Substitutions in a minibinder against a steroid dehydrogenase domain protein

The target was the 3-oxo-5-alpha-steroid 4-dehydrogenase C-terminal domain-containing protein from leotiomyceta.

Target sequence: MGHSEWLPGLTEFFPPTPHAHQFVKILILTWIPISLLQWTPLKLLQMMGKTSGSTAFHLPGRFAWICAEAVAPFNMLYIMYALPSKLRPPPDAPSSILRTGLPIQYEILILLYLIHYLNRAFITPILAPSVSPMGPWVAFLMAYFQYGNSTNVACWIVYSAVRTHDVSRVLMSPLAGLGLGLWLAGFYGNIACEHKLFELRRGAAKRKAKSEGKAEVSYHKVYVVPPPEGGFKYVLHPHYAFEWLEWTGYWILGGAWGLGWGAESAALWFLVAEMFVMLPRARQGKQWYEERFGKRAVAGRAAALPFPGL

Starting binder sequence: DDDDEEEMRKLRESIKILKILIKIDKILAKSTPPGSKRGRFIRVFKFNAEILLKPAEIRLFFLKISMARRSQ

Structure prediction before any mutation:
């Protein structure tokens, strides 16, 4: 009796019921206080998430990355196949681009999520110069997060669409324009900055091979601090900040289209959870750059946000 | 070896803290109905913390075996 009130049965995830949605909402919320352990000297999540170096039973890193992150877009697709058809959503706007039967603003939110994950789960790991081997428990935790997050976002979209009847008037509001603009700027900035890091690392690896007289390029112990140019002018991890800008835009767009701004917004809690997880990692990365390359190479830049200590 | 000893020390402390948090959570759960907002949060928190705890314990176990073999 008691565990069934807070823990859904397995069948309640295929497709997710409101009870399963409530569970994953709370799941995401509990990651925030747990992520605070990364702000302590113990650095537990960093220890668990560390993929470099040693040893037994590590998975090929690129493959593990793809498989774990692909959980999000495939689960989103499954839920959009199975859940709206079960619930008989309200009548569509005149056009439906994804054939979910949901009004177009909801399908646009689905599409933006999938476009993000096309890059995050497939394009980025394929294009990365190298990816360190990954522990299977790290891959599991990544997949676990992606499952919970994609379920939360999908349910937020579908169950919001079922509850509303006024679908067309707010589509092109100024807030919707701002939200979409921030999403696009964040998405582009994230990709541009990450690809710049790939370019820098490829260049450094080629210079190392040439200086050693080797025909083959090796990424072993090839480390680069980005010069203070472009997106890296004020911060060392602008790609994190651009991703946060992207999800801020998603949150605003959802709010503008009537899905809610507060505790009900899966976009808000995804953004907050990511900031709590990623900001300590950025601060640790800045410390690592300073230790490896000196403070002069860091050039007084912040870790992820252009404020002191951030 | 020194890096492995430092990792073991940090991992032991992290496991200890997680176990303390889970113990506190169990105490709070006894006085909180499972259907309430607080009751759901407390129980899901324990669920999440345990998912983090098990991999940490497994990692510590393999570090102990690896270091014991090197000292032979």
């Amino acid at each position: 009796m008691g565990h069934s009130e807070w823990l859904p049965g397995l069948t309640e995830f295929f497709p997710p019921t409101p009870h399963a949605h409530q569970f994953v909402k709370i799941l995401i919320l509990t990651w925030i206080p747990i992520s605070l352990l990364q702000w302590t000297p113990l650095k537990l999540l960093q220890m668990m998430g560390k993929t470099s170096g040693s040893t037994a039973f590590h998975l090929p890193g690129r493959f593990a990355w793809i498989c774990a992150e692909a959980v999000a877009p495939f689960n989103m697709l499954y839920i959009m196949y199975a859940l709206p058809s079960k619930l008989r959503p309200p009548p569509d706007a005149p056009s439906s681009i994804l054939r979910t039967g949901l009004p177009i603003q909801y399908e646009i939110l689905i599409l933006l999520y999938l476009i993000h994950y096309l890059n995050r789960a497939f394009i980025t790991p394929i294009l990365a110069p190298s990816v360190s081997p990954m522990g299977p428990w790290v891959a599991f935790l990544m997949a676990y997060f992606q499952y919970g997050n994609s379920t939360n976002v999908a349910c937020w979209i579908v169950y919001s669409a079922v509850r509303t009847h006024d679908v067309s008037r707010v589509l092109m509001s100024p807030l919707a324009g701002l939200g979409l603009g921030l999403w696009l700027a964040g998405f582009y900035g994230n990709i541009a900055c990450e690809h710049k890091l790939f370019e820098l690392r490829r260049g450094a690896a080629k210079r190392k091979a040439k200086s050693e007289g080797k025909a083959e390029v090796s990424y072993h112990k090839v480390y680069v601090v980005p010069p203070p140019e472009g997106g890296f002018k004020y911060v060392l991890h602008p790609h994190y900040a651009f991703e946060w800008l992207e999800w801020t835009g998603y949150w605003i767009l959802g709010g503008a289209w009537g899905l809610g701004w507060g505790a009900e917004s899966a976009a808000l809690w995804f953004l907050v959870a990511e900031m709590f997880v990623m900001l300590p990692r950025a601060r640790q990365g800045k410390q690592w750059y300073e230790e490896r390359f000196g403070k002069r190479a860091v050039a007084g830049r912040a870790a992820a946000l252009p404020f002191p200590g951030l | 070896d020194d890096d492995d000893e430092e990792e073991m020390r940090k991992l032991r402390e992290s496991i200890k803290i997680l176990k303390i948090l889970i113990k506190i959570d169990k105490i709070l759960a006894k006085s909180t109905p499972p259907g309430s907002k607080r009751g759901r949060f407390i129980r899901v928190f324990k669920f999440n913390a345990e998912i983090l705890l098990k991999p940490a314990e497994i990692r510590l176990f393999f570090l102990k075996i690896s270091m014991a073999r090197r000292s032979q």

All structures and outcomes below were computed predictions, untested by experiment.

1. With V44P, the candidate ranked far below the starting design, the initial reference, in predicted binding. V44, in binder helix 2, had nestled among target W6, F23, I26, L27 and T30. The variant could not be placed reliably on the target, plausibly because proline, which lacks a backbone NH, disrupted the helix at this largely hydrophobic patch.

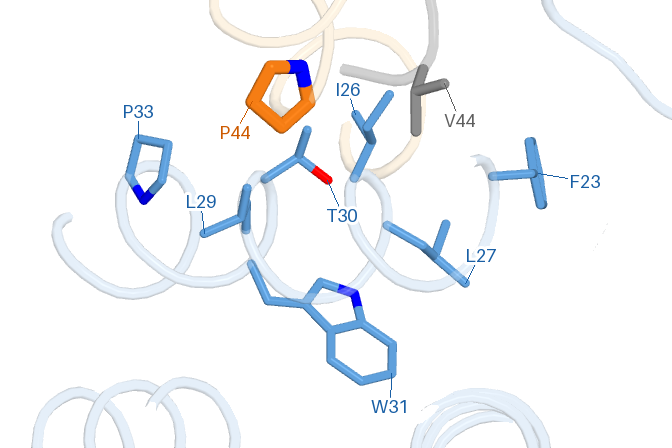
V44P overlaid on the earlier pose, with the old side chain gray, the new one orange and target residues, including F23, I26, L27 and T30, blue. Here and below, any dashes link polar atoms that lie close in one sampled model; the text goes by what most predictions agree on, which may be fewer bonds.

2. Compared with the reference, the F41S/F47T candidate ranked far lower for predicted binding. On binder helix 2, F41 had covered target I26, L29 and T30, and F47 had met target W6, F23 and Y144. No dependable binding mode emerged. Small polar residues probably could not replace the aromatic packing, although neither substitution was tested alone.

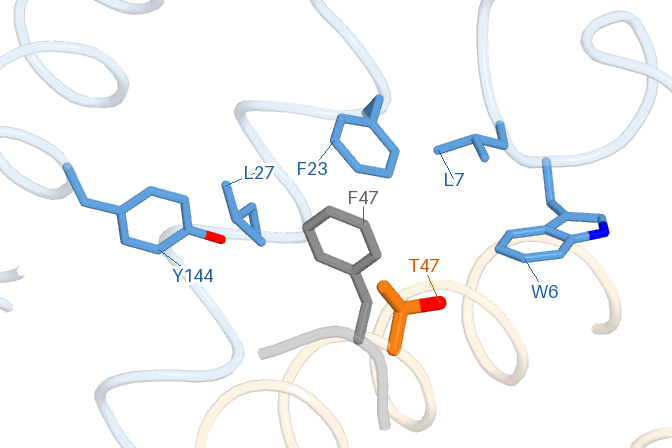
F47T with target W6, L7, F23 and Y144.

3. For R59E, the prediction was essentially unchanged binding. The helix 2 arginine had only grazed target S54 and W137, whereas glutamate lay against W137. Contacts elsewhere were both gained and lost. The position appeared to tolerate charge reversal, but the reference was kept.

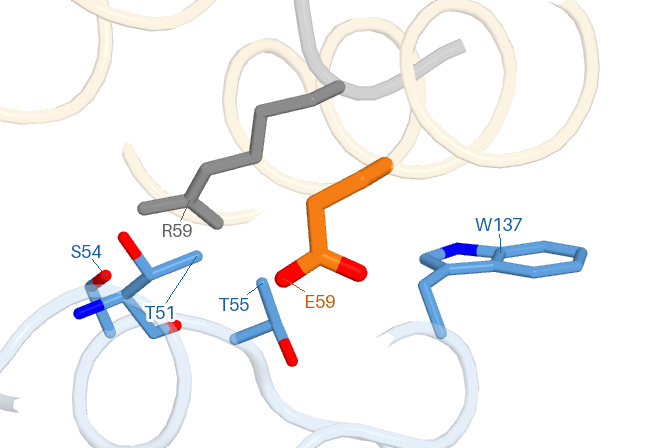
R59E with target S54 and W137.

4. The substitution S14I left predicted affinity about the same. In binder helix 1, serine had contacted target L44, and isoleucine also reached target L42 and M47. Binder R40 meanwhile lost its hydrogen bond to target Q22, which may have offset the added packing. S14I was not carried forward.

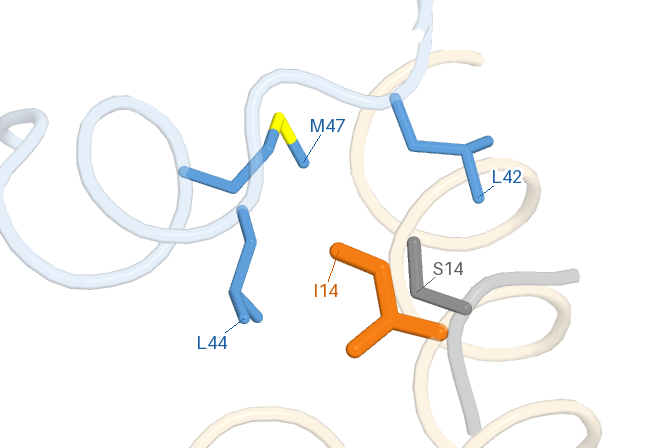
S14I with target L42, L44 and M47.

5. The K10E/N48H candidate was classed as affinity-reducing in the prediction. In helix 1, E10 gave up the lysine's packing against target M47. In helix 2, N48 had hydrogen-bonded to target T30, Y144 and the L27 backbone, and histidine kept the packing but only the T30 bond. Asparagine probably fitted these polar partners better, though K10E may also have contributed.

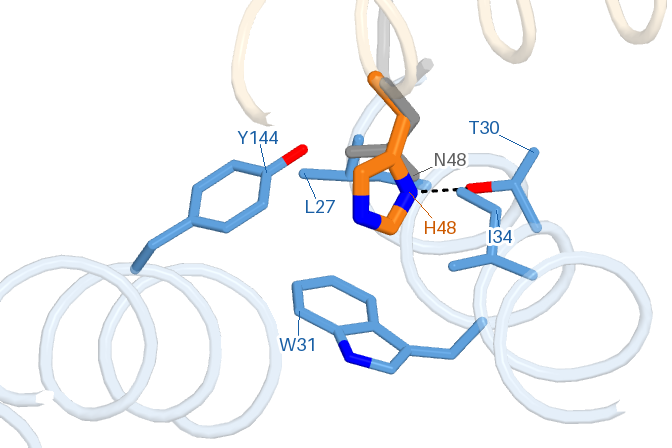
N48H with target L27, T30, W31, I34 and Y144.

6. Once R40L was introduced, the modelled interaction weakened. The helix 2 arginine had hydrogen-bonded to target Q22 and the E5 backbone. Leucine rested against target W6, Q22 and I26 but could make neither bond, and binder G35 and N48 also lost hydrogen bonds. The new hydrophobic contact apparently did not compensate.

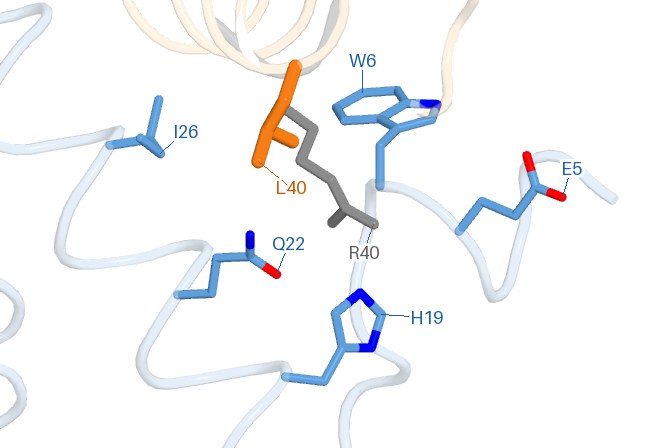
R40L with target E5, W6, Q22 and I26.

7. With K10Q and R43E, the candidate ranked above the reference in predicted binding and replaced it. Binder Q10 only brushed target M47 and its neighbours, while position 43 in helix 2 traded packing against target W6 for a hydrogen bond to S4. Binder F47, I51 and L52 gained contacts with target L7, F140 and I34, respectively, although the bonds to target E5 disappeared. The benefit could not be assigned to either substitution alone.

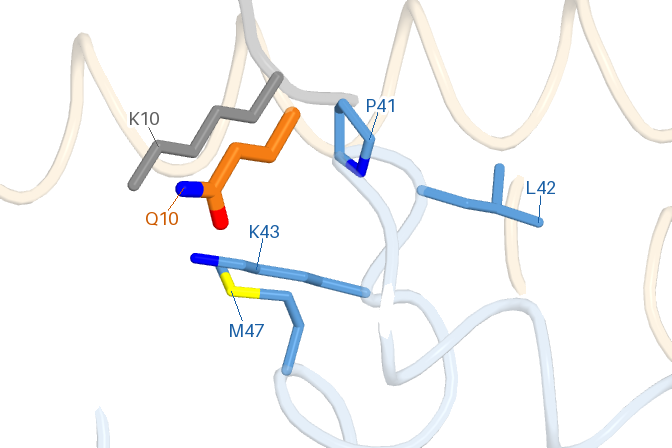
K10Q with target P41, L42, K43 and M47.

8. Against the new reference, the L11R/R70Q candidate ranked far lower for predicted binding. Binder L11 (helix 1) and R70 (helix 2) had been marginal to the interface, and neither replacement engaged the target firmly. Yet the binder moved, separating its V44 from target T30 and its I51 from target F140. The contacts at the substituted positions did not explain so large a loss.

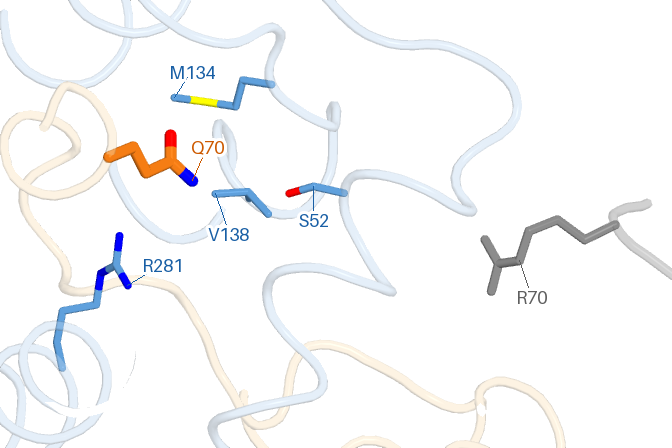
R70Q with target S52 and R281, the old binder overlaid on the new pose.

9. For L11Y, the prediction was reduced binding. The helix 1 leucine had scarcely reached target L44, whereas tyrosine lay against target M47. Binder E43 also came close to the like-charged target E5. That repulsion, or a poor fit of the larger ring, might have been responsible, but the cause remained uncertain.

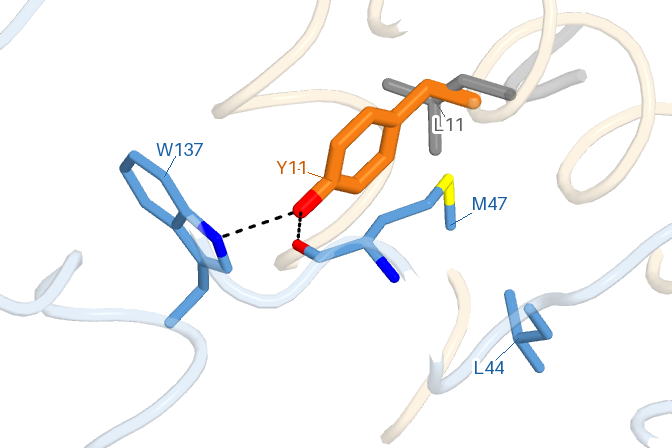
L11Y with target L44, M47 and W137.

10. Together, E7G and I51L left predicted affinity about level, and neither was retained. Glycine in helix 1 gave up contact with target M47, while leucine in helix 2 preserved contact with target F140 and Y144. The binder repositioned, its D4 gaining a hydrogen bond to the target S52 backbone as its R40 lost one to target Q22. Such exchanges may have cancelled out.

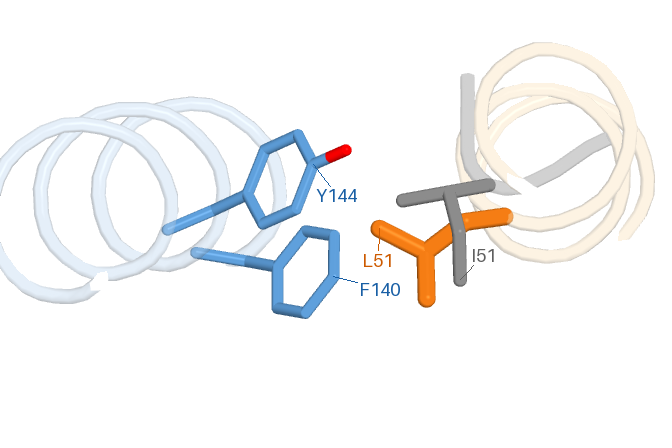
I51L with target F140 and Y144.

11. The I51V candidate was classed as affinity-enhancing in the prediction and became the reference. Valine in helix 2 met target F140 and Y144 just as isoleucine had, so the contacts did not explain the gain. A smaller β-branched side chain may simply have fitted more comfortably against these rings.

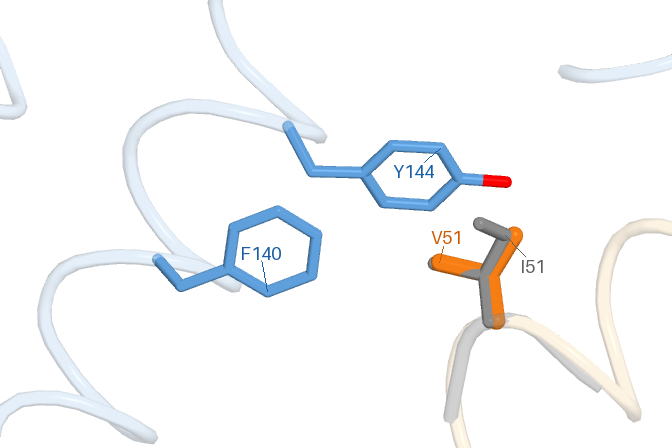
I51V with target F140 and Y144.

12. Once E7Y was introduced, the computed interaction weakened. The helix 1 glutamate had lain just within reach of target K50, while tyrosine pressed against target K50 and S52. Binder F62 lost contact with target W137. That loss, or the removal of a negative charge near the lysine, may have outweighed the new packing.

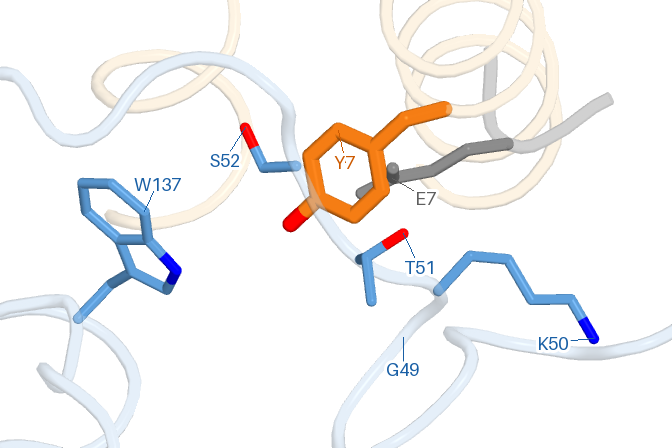
E7Y with target K50, S52 and W137.

13. With E43L, the candidate ranked below the reference in predicted binding. Leucine in helix 2 exchanged the hydrogen bond to target S4 for packing against H3, S4 and L7. Binder F41 also parted from target I26, and binder F62 from target W137. This suggested that glutamate suited the target's N-terminal loop better than a hydrophobic residue did.

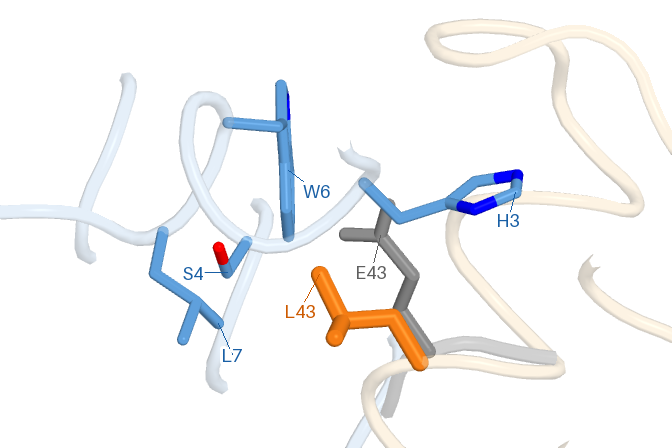
E43L with target H3, S4, W6 and L7.

14. Relative to the reference, the R59Y/F62I candidate ranked lower for predicted binding. Both helix 2 positions had contacted target W137. Afterwards, tyrosine lay against target F57 and P136, and isoleucine retained only F57. The binder shifted, drawing its V44 off target T30 and its N48 and L52 off target I34. This loosening of central contacts probably mattered, though the two substitutions were not separated.

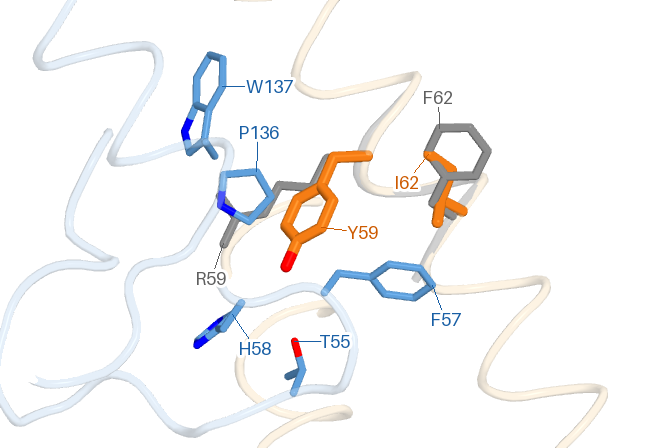
R59Y and F62I with target F57, P136 and W137, the old binder overlaid on the new pose.

15. For L52I, the prediction was enhanced binding, and the substitution was kept. The helix 2 leucine had contacted target I34 and L141, whereas isoleucine contacted W31 and I34. Binder N48 lost a hydrogen bond to target W31, but a better hydrophobic fit against that tryptophan may have more than compensated.

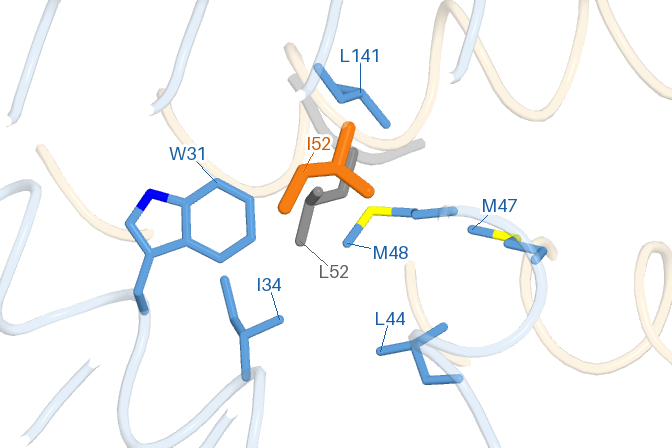
L52I with target W31, I34 and L141.

Candidate 15 was the best design overall. It carried K10Q, R43E, I51V and L52I, ranked far above the start in predicted binding, and had a confidently modelled interface.

Final binder sequence: DDDDEEEMRQLRESIKILKILIKIDKILAKSTPPGSKRGRFIEVFKFNAEVILKPAEIRLFFLKISMARRSQ

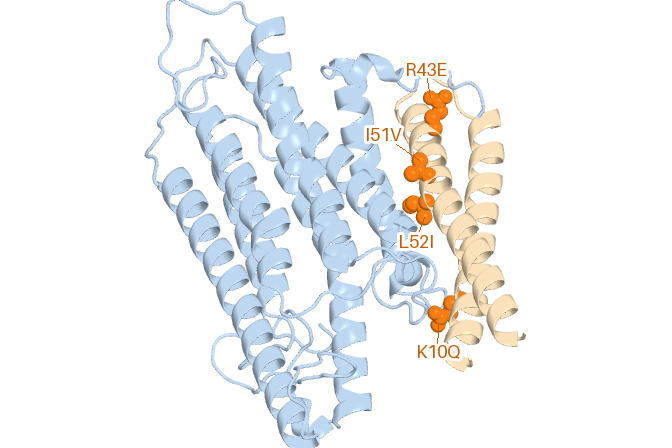
The final complex, with the target pale blue, the binder pale orange and side chains that differ from the start as orange spheres.

Overall, the predictions favored a largely hydrophobic face on binder helix 2. Binder F41, V44, F45 and F47 covered the target helix from F23 to I34, and a compact polar residue, N48, hydrogen-bonded to target T30 and Y144. β-Branched residues did best next to these, with V51 against target F140 and Y144 and I52 against target W31 and I34. Binder P55, R59 and F62 surrounded target W137, while S14 and I17 of helix 1 met target L44 and L42. Near the target's N-terminal loop, arginine at binder position 40 and glutamate at 43 were preferred to leucine, although neither retained its hydrogen bonds in the final model.

The predictions disfavored proline at binder position 44, small polar residues at 41 and 47 together, and tyrosine at 7 or 11, as well as the pairs K10E/N48H, L11R/R70Q and R59Y/F62I. Extra hydrophobic bulk at the edges brought no predicted benefit, whereas small changes of shape at positions 51 and 52 did.